A proline in a loop, flanked by a lysine and a phenylalanine, marks this site on PhoP, the bacterial alkaline phosphatase synthesis transcriptional regulatory protein. Nearby lie a hydrophobic helix face, an acidic cluster and a pair of arginines. Nothing here is measured: all structures and outcomes are computed predictions.

Target sequence: MAEGDRRKIRIVCIEDDPDMIDLIRLIVTRRGYELVGWATGGVEGIEVIRREKPDLVLLDLMMPDIDGWEVYQQMKADPELRNIPVIVVTARAQHVDRILGLHIARVDDYLTKPFGPSELIASIERVMGRSTPAESGQEQA

Starting minibinder, 82 residues: SAALRMLKKLQDYVKKNGGNFSKEFFKRLENSENAAAFMVQLKQAAKAKDQDLLDRTIEAFKDKFPDEFARFAKLLVEKMMQ

Here is the predicted structure of the unmutated complex.
């Protein structure tokens, strides 16, 4: 194996708006990440997460067919998925919503709409323990 | 006051047209990632009929990226006058 190979962070996005999915794909791809799966509903979303076993899930709470918290609960109930970090990306921006997400449900980050590209990337880097993609500071055995 | 009236016209236009912007409109903004991000979020807010989110999105765009917002607003006014 060549020295210096670095795996791309594999992201799944659960978001009911296809234009938002395309925006997120553009943002993360331009920064060296990969959107490996997406779904526009919660039932499909959990199946995509199970199939792809991503490094990170971006999860919108405000879907018309299912509460995004149901997807989150199913991830935490599944031993194979419970350790996958989740960033909530949502229009629910009230203080109580952030407290529920960060301090009660214990999501890894809570990013409110509207957001700019740098805010999404900063959230991903914070959650993945990286200050830059090339310099994680993580020791490899 | 004229700037406030123009902002309200932009908000009304985005709401009425559902936040739909042509590929040529994006190209005239020099394919700005920042402008694209806020235009997509404007479309989502308009589709959801969420006036508060739409207003917050326009205000965030104006506050965070004022030069790009000025170009966006100018182009949108040109389209409104056609």
């Amino acid at each position: 194996m060549a020295e210096g190979d670095r795996r791309k962070i594999r992201i799944v996005c659960i978001e009911d708006d296809p234009d938002m999915i395309d925006l997120i794909r553009l943002i993360v791809t331009r920064r060296g990440y990969e959107l490996v799966g997406w779904a526009t509903g919660g039932v499909e979303g959990i199946e995509v997460i199970r199939r792809e076993k991503p490094d990170l899930v971006l999860l919108d709470l405000m879907m018309p067919d299912i509460d995004g918290w149901e997807v989150y609960q199913q991830m935490k109930a599944d031993p194979e998925l419970r350790n996958i970090p989740v960033i909530v990306v949502t229009a629910r921006a009230q203080h109580v919503d952030r407290i529920l997400g960060l301090h009660i449900a214990r999501v890894d980050d809570y990013l409110t709409k509207p957001f700019g590209p740098s805010e999404l990337i900063a959230s991903i880097e914070r959650v993945m323990g990286r200050s830059t993609p090339a310099e994680s500071g993580q020791e490899q055995a | 006051s004229a700037a406030l009236r123009m902002l309200k016209k932009l908000q009304d236009y985005v709401k009425k047209n559902g936040g739909n912007f042509s590929k040529e409109f994006f190209k005239r903004l020099e394919n700005s990632e920042n402008a694209a991000a806020f235009m997509v979020q404007l479309k989502q807010a308009a589709k959801a009929k969420d006036q508060d989110l739409l207003d917050r999105t326009i205000e965030a765009f104006k506050d965070k990226f004022p030069d790009e917002f000025a170009r966006f607003a100018k182009l949108l006014v040109e389209k409104m006058m056609q």

The binder's third helix runs across the site. Its Glu33 pairs with target Arg30 and Arg31, its Ala37 and Val40 rest against target Leu23, and its Gln41 reaches the loop around target Pro114. Binder Lys43, Gln44 and Lys47 meet the acidic cluster, while the fourth helix also lies against the loop. Each candidate is made from and compared with the baseline, the best design so far.

What does K43N do to the interaction with the target?

Prediction: It loosens the interaction. Binder Lys43 forms a salt bridge with target Asp19, which the shorter, neutral asparagine cannot reproduce. That probably explains the loss, although the candidate has no reliable modelled position. The starting design remains the baseline.

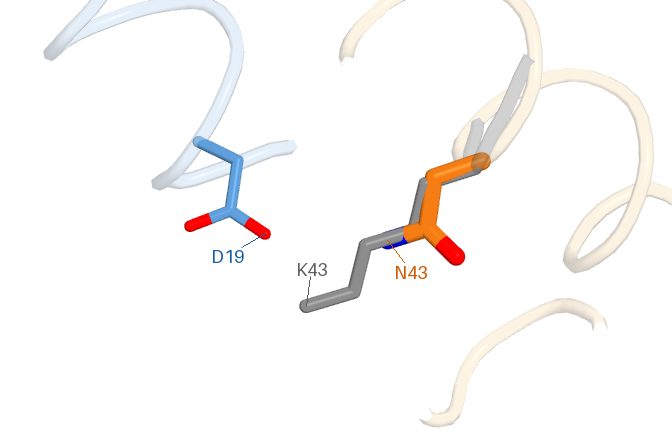
K43N beside target Asp19, with the old side chain gray, the new one orange and target residues blue. Here and below, any dashes link polar atoms that lie close in one sampled model; some don't hold up in repeat predictions, and the text doesn't count them.

How would Q41K with L53E alter the binder's engagement?

Prediction: Engagement weakens greatly. Binder Gln41 hydrogen-bonds to the backbone of target Phe115, and binder Leu53 lies against target Ala91 and Lys113. Charges may be costly in these packed places, but the new contacts are uncertain and neither change is tested alone.

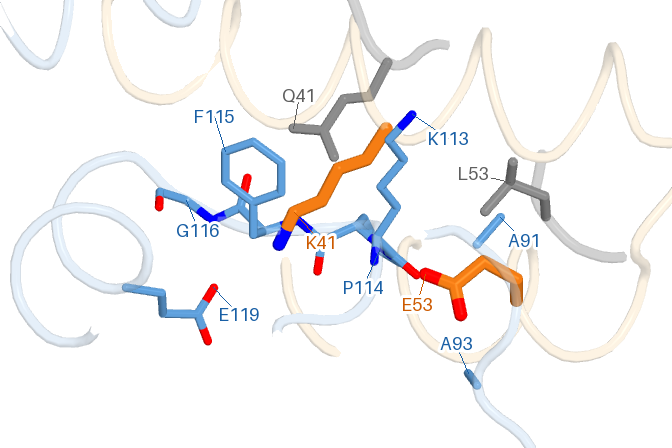
Q41K and L53E laid onto the earlier pose, near target Ala91, Lys113, Pro114 and Phe115.

Do V40I and Q41G strengthen binding?

Prediction: No, binding gets much weaker. Binder Val40 fits against target Asp19, Met20 and Leu23. Isoleucine adds bulk there, while glycine removes the neighbouring side chain that reaches the loop and may destabilize the helix. Either could explain why no convincing complex emerges.

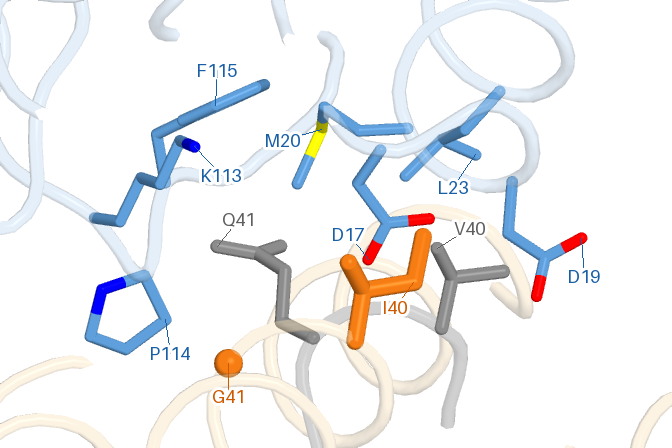
V40I and Q41G with target Asp19, Met20, Leu23, Pro114 and Phe115.

What happens to binding in the F69L candidate?

Prediction: It likely goes up, and F69L joins the baseline. Neither residue at this fifth-helix position keeps contact with the target. Elsewhere, binder Gln44 gains a hydrogen bond to target Asp17, and binder Arg56 settles against target Pro114 as binder Phe38 leaves it. Binder Lys47 and Lys64 lose their salt bridges. Repacking within the binder may be responsible, but the contacts give no clear explanation.

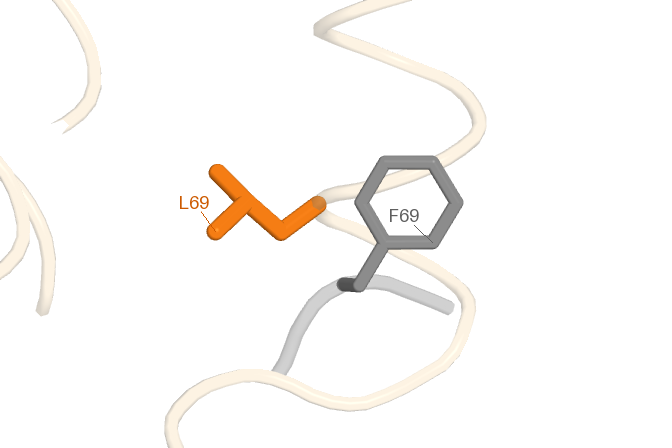
F69L, with the old binder laid onto the new pose and no target residue close enough to draw.

Is A37K good or bad news for binding?

Prediction: It is very bad news. Binder Ala37 nestles against target Leu23 and Pro117. A long, charged lysine probably cannot fit this close, nonpolar spot, and the binder can no longer be placed with confidence.

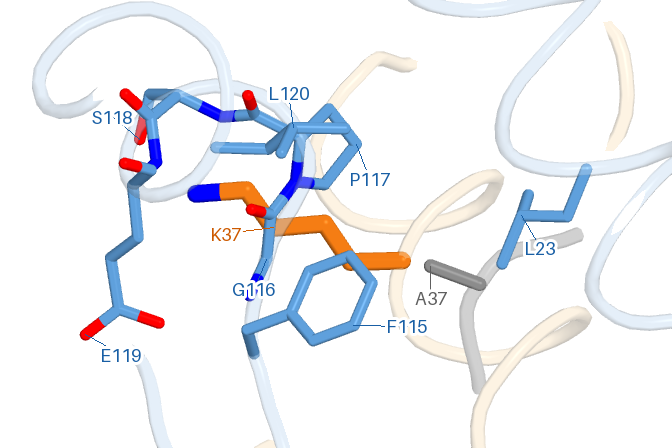
A37K laid onto the earlier pose, near target Leu23, Phe115 and Pro117.

What do N34M, A36S and K43R do to the interaction?

Prediction: They loosen it. Binder Met34 rests on target Pro117, which asparagine only grazes. Binder Ser36 loses alanine's faint touch on target Leu26, and binder Arg43 keeps the salt bridge to target Asp19. Binder Glu33 even gains contact with target Ile27, so the contacts do not account for the decline.

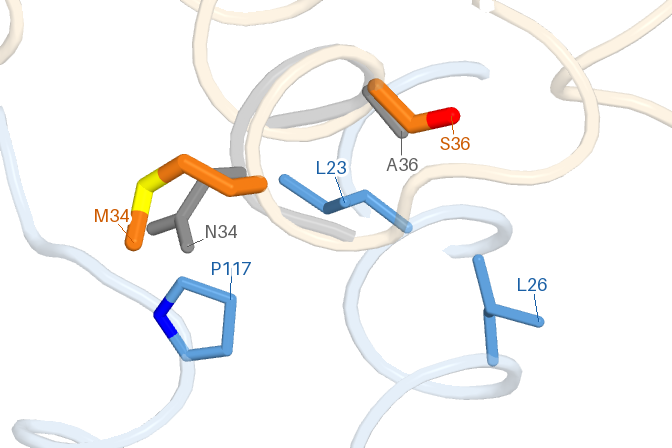
N34M and A36S with target Leu23, Leu26 and Pro117.

How would Q41G, L53Q and T57V affect engagement?

Prediction: They weaken it sharply. Binder Val57 still meets target Pro114, but binder positions 41 and 53 lose steady contact. Hydrogen bonds also vanish from binder Gln44 to target Glu15 and Lys113, and from binder Arg56 to that lysine's backbone. The hold around the loop seems to suffer more than new packing by binder Glu33 and Asn34 can offset.

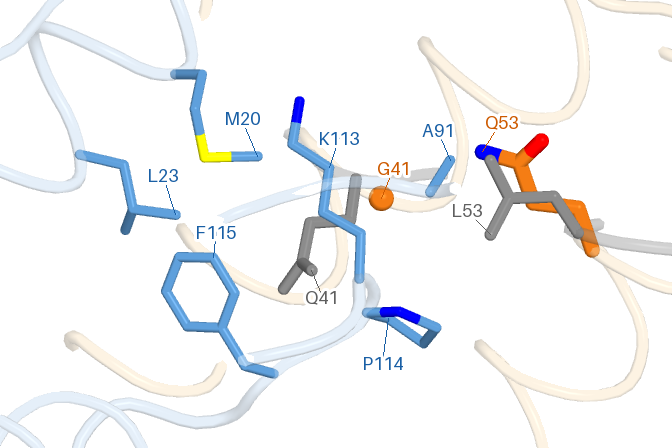
Q41G and L53Q with target Met20, Ala91, Lys113, Pro114 and Phe115.

Do N34G and R56W strengthen binding?

Prediction: No, it becomes far weaker, with no dependable bound arrangement. Binder Arg56 hydrogen-bonds to the backbone of target Lys113 and leans on target Pro114, a reach that rigid tryptophan may not match. Binder Asn34 only brushes the target, but glycine there could unsettle the third helix.

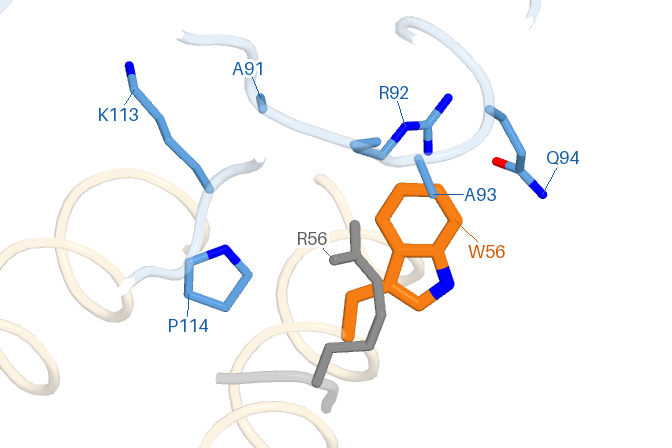
R56W with target Ala91, Ala93, Lys113 and Pro114.

What happens to binding with E33I and A37R?

Prediction: It likely drops steeply. Isoleucine cannot form binder Glu33's salt bridges, and arginine puts a large, charged group where binder Ala37 meets target Leu23 and Pro117. The new contacts are unresolved, but the resemblance to A37K suggests that crowding could be enough.

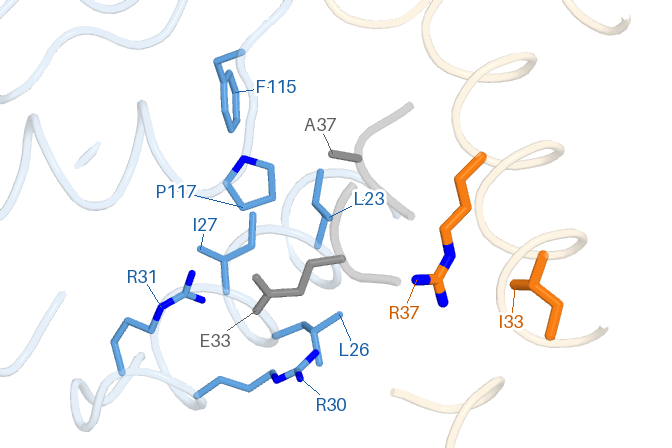
E33I and A37R laid onto the earlier pose, near target Leu23, Arg30, Arg31 and Pro117.

Are E33K, V40A and Q44I good or bad news for binding?

Prediction: They are very bad news, leaving no trustworthy fit. Binder Lys33 would bring positive charge to the target's arginines, binder Ala40 would cover less of target Met20 and Leu23, and binder Ile44 cannot make glutamine's hydrogen bonds to target Glu15, Asp17 and Lys113. Any of these may contribute.

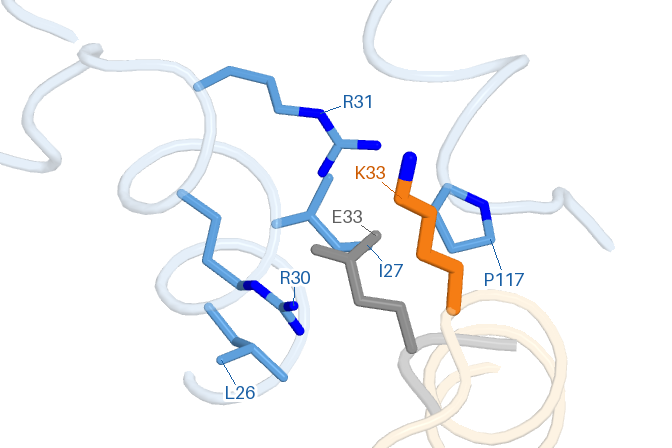
E33K laid onto the earlier pose, near target Arg30, Arg31 and Pro117.

What does Q41H do to the interaction?

Prediction: Nothing notable; the interaction holds, and the baseline keeps glutamine. Binder His41 preserves the packing against target Met20, Pro114 and Phe115 and the hydrogen bond to the latter's backbone, while adding contact with target Lys113. A ring that can hydrogen-bond appears to be an adequate substitute.

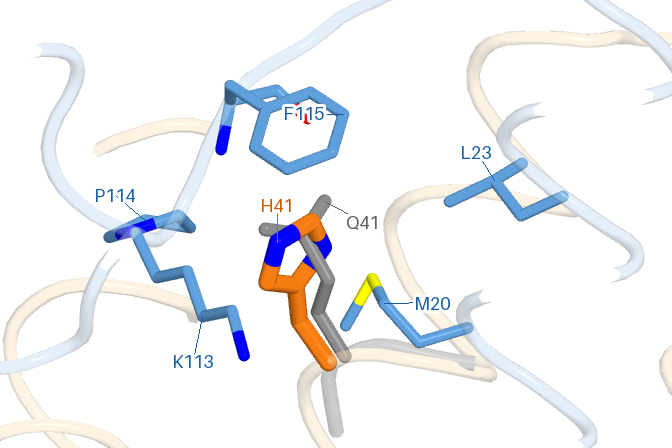
Q41H with target Met20, Lys113, Pro114 and Phe115.

How would A2Y, E33I and Q41Y alter engagement?

Prediction: They strengthen it, and all three enter the baseline. In the first helix, binder Tyr2 touches target Asp19, where alanine touches target Asp22. Binder Ile33 trades salt bridges for nonpolar contact with target Leu26 and Ile27. Binder Tyr41 keeps the hydrogen bond to the backbone of target Phe115 and extends its packing to target Lys113. Binder Gln44 loses its bonds to target Glu15 and Lys113. This candidate alone cannot show which change helps.

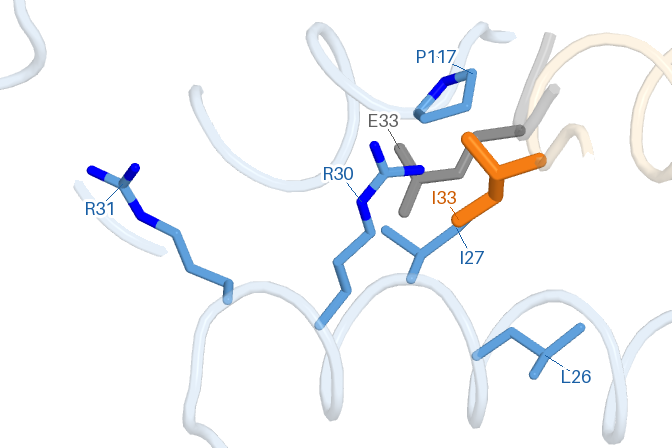
E33I with target Leu26, Ile27, Arg30, Arg31 and Pro117.

Do Y41I, R56W and T57R strengthen binding?

Prediction: No, it gets much weaker. The changes replace binder Tyr41 and Arg56, which both hydrogen-bond to the target loop's backbone, and put a long arginine where binder Thr57 skims target Pro114. Lost bonds and crowding are plausible causes, though the complex is too uncertain to tell.

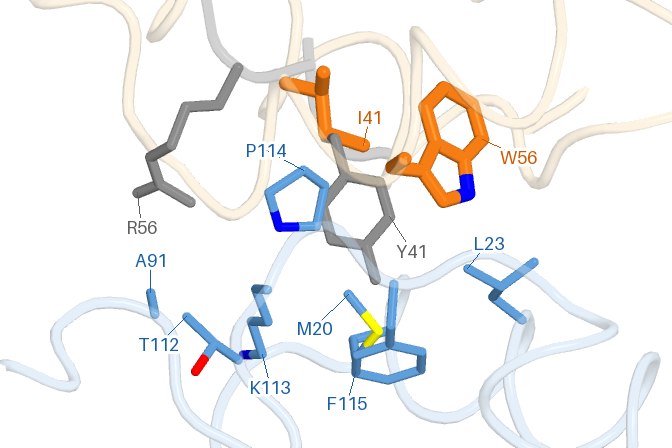
Y41I and R56W laid onto the earlier pose, near target Met20, Lys113, Pro114 and Phe115.

What happens to binding with I33D, Y41F and Q51K?

Prediction: It likely goes down. Binder Asp33 makes a salt bridge to target Arg30, and binder position 51 has no lasting contact before or after. Binder Phe41 packs as tyrosine does but, lacking the hydroxyl, loses the hydrogen bond to target Phe115. That loss is a reasonable suspect, though it is not isolated.

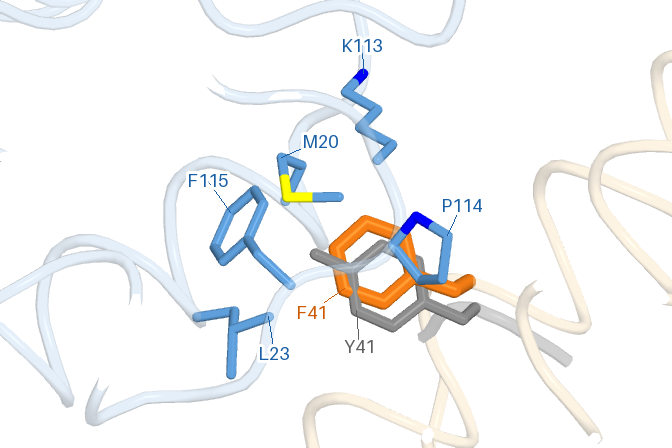
Y41F with target Met20, Lys113, Pro114 and Phe115.

Is A37I good or bad news for binding?

Prediction: It is very bad news, and the binder finds no settled placement. Isoleucine is nonpolar like target Leu23 and Pro117, which binder Ala37 touches, yet it fares poorly just as lysine does. The limit here appears to be size.

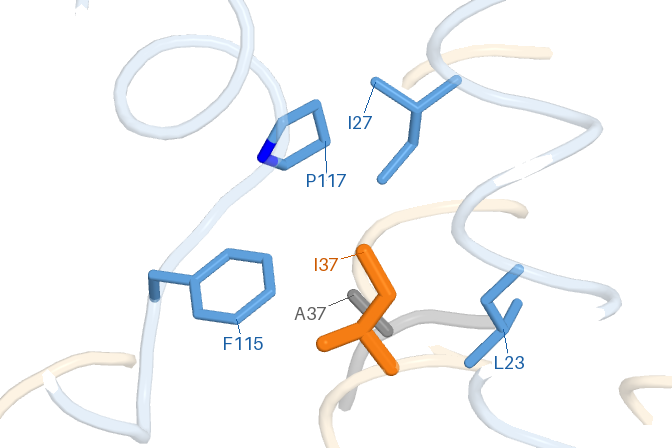
A37I with target Leu23, Ile27, Phe115 and Pro117.

What do Q44K and T57Y do to the interaction?

Prediction: They loosen it severely. Binder Gln44 hydrogen-bonds to target Asp17. Lysine might suit that acid but would also lie near the positive target Lys113, while binder Tyr57 may crowd target Pro114. No reliable structure is available to separate these possibilities.

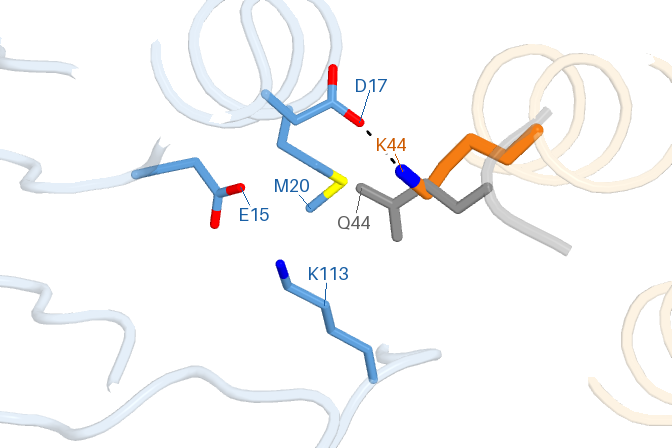
Q44K with target Glu15, Asp17, Met20 and Lys113.

How would Y2A and I33E affect engagement?

Prediction: They strengthen it, and both reversions join the baseline. Binder Ala2 still touches target Asp19. Binder Glu33 gives up isoleucine's contact with target Leu26 and Ile27 but recovers the salt bridges to target Arg30 and Arg31. Charge pairing probably suits this end of the site better, although the changes are not tested separately.

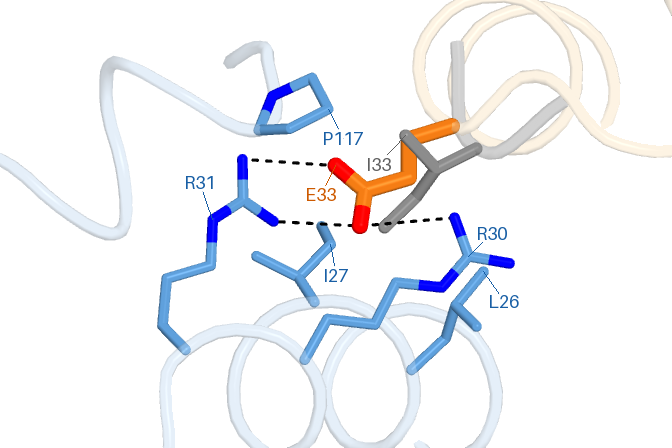
I33E with target Leu26, Ile27, Arg30, Arg31 and Pro117.

Do E33T and A37E strengthen binding?

Prediction: No, it gets far weaker. Binder Thr33 loses the salt bridges and has no consistent target contact. Binder Glu37 does reach target Leu23 and Pro117, but presses a larger, charged group against nonpolar surface. Both changes may be costly.

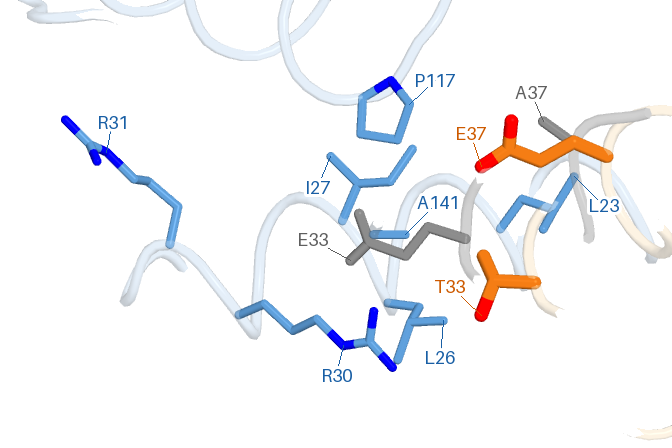
E33T and A37E with target Leu23, Arg30, Arg31 and Pro117.

Which design comes out best overall?

It is the baseline left by Y2A and I33E, which differs from the start only by Q41Y and F69L and is predicted to bind far better. Because Q41Y alone separates it from the earlier F69L baseline, the predicted gain between those designs can be credited to the tyrosine.

Final sequence: SAALRMLKKLQDYVKKNGGNFSKEFFKRLENSENAAAFMVYLKQAAKAKDQDLLDRTIEAFKDKFPDELARFAKLLVEKMMQ

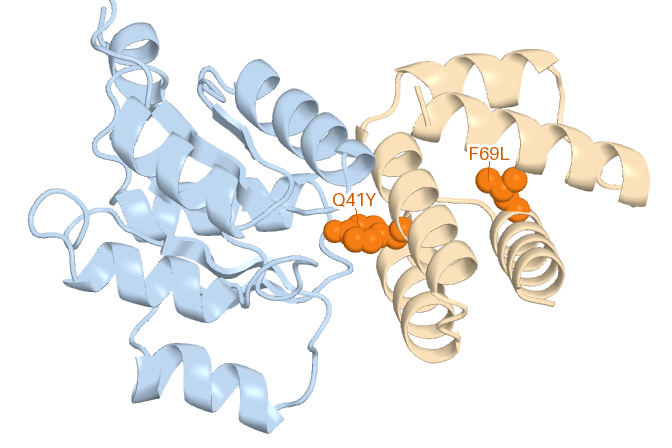
The whole final complex, with the target pale blue, the binder pale orange and the side chains that differ from the start as orange spheres.

What does this target want from a binder?

The predictions favor a third helix that matches each patch in turn. Binder Glu33 supplies negative charge for target Arg30 and Arg31, a small binder Ala37 fits against target Leu23, and a nonpolar binder Val40 covers target Met20 and Leu23. Binder position 41 does best when it both packs against the loop and hydrogen-bonds to the backbone of target Phe115: glutamine and histidine serve, and tyrosine is preferred. At the acidic cluster, the favored pairings are positive binder Lys43 with target Asp19 and neutral, polar binder Gln44 with target Asp17.

Beyond that helix, the predictions favor keeping binder Arg56 for the backbone of target Lys113, compact binder Thr57 beside target Pro114, and binder Leu69 away from the interface. They argue most directly against enlarging binder Ala37 or replacing binder Lys43 with asparagine. Glycine, lysine or isoleucine at binder position 41, tryptophan at 56 and bulky residues at 57 also look worth avoiding, though that evidence comes only from combined changes.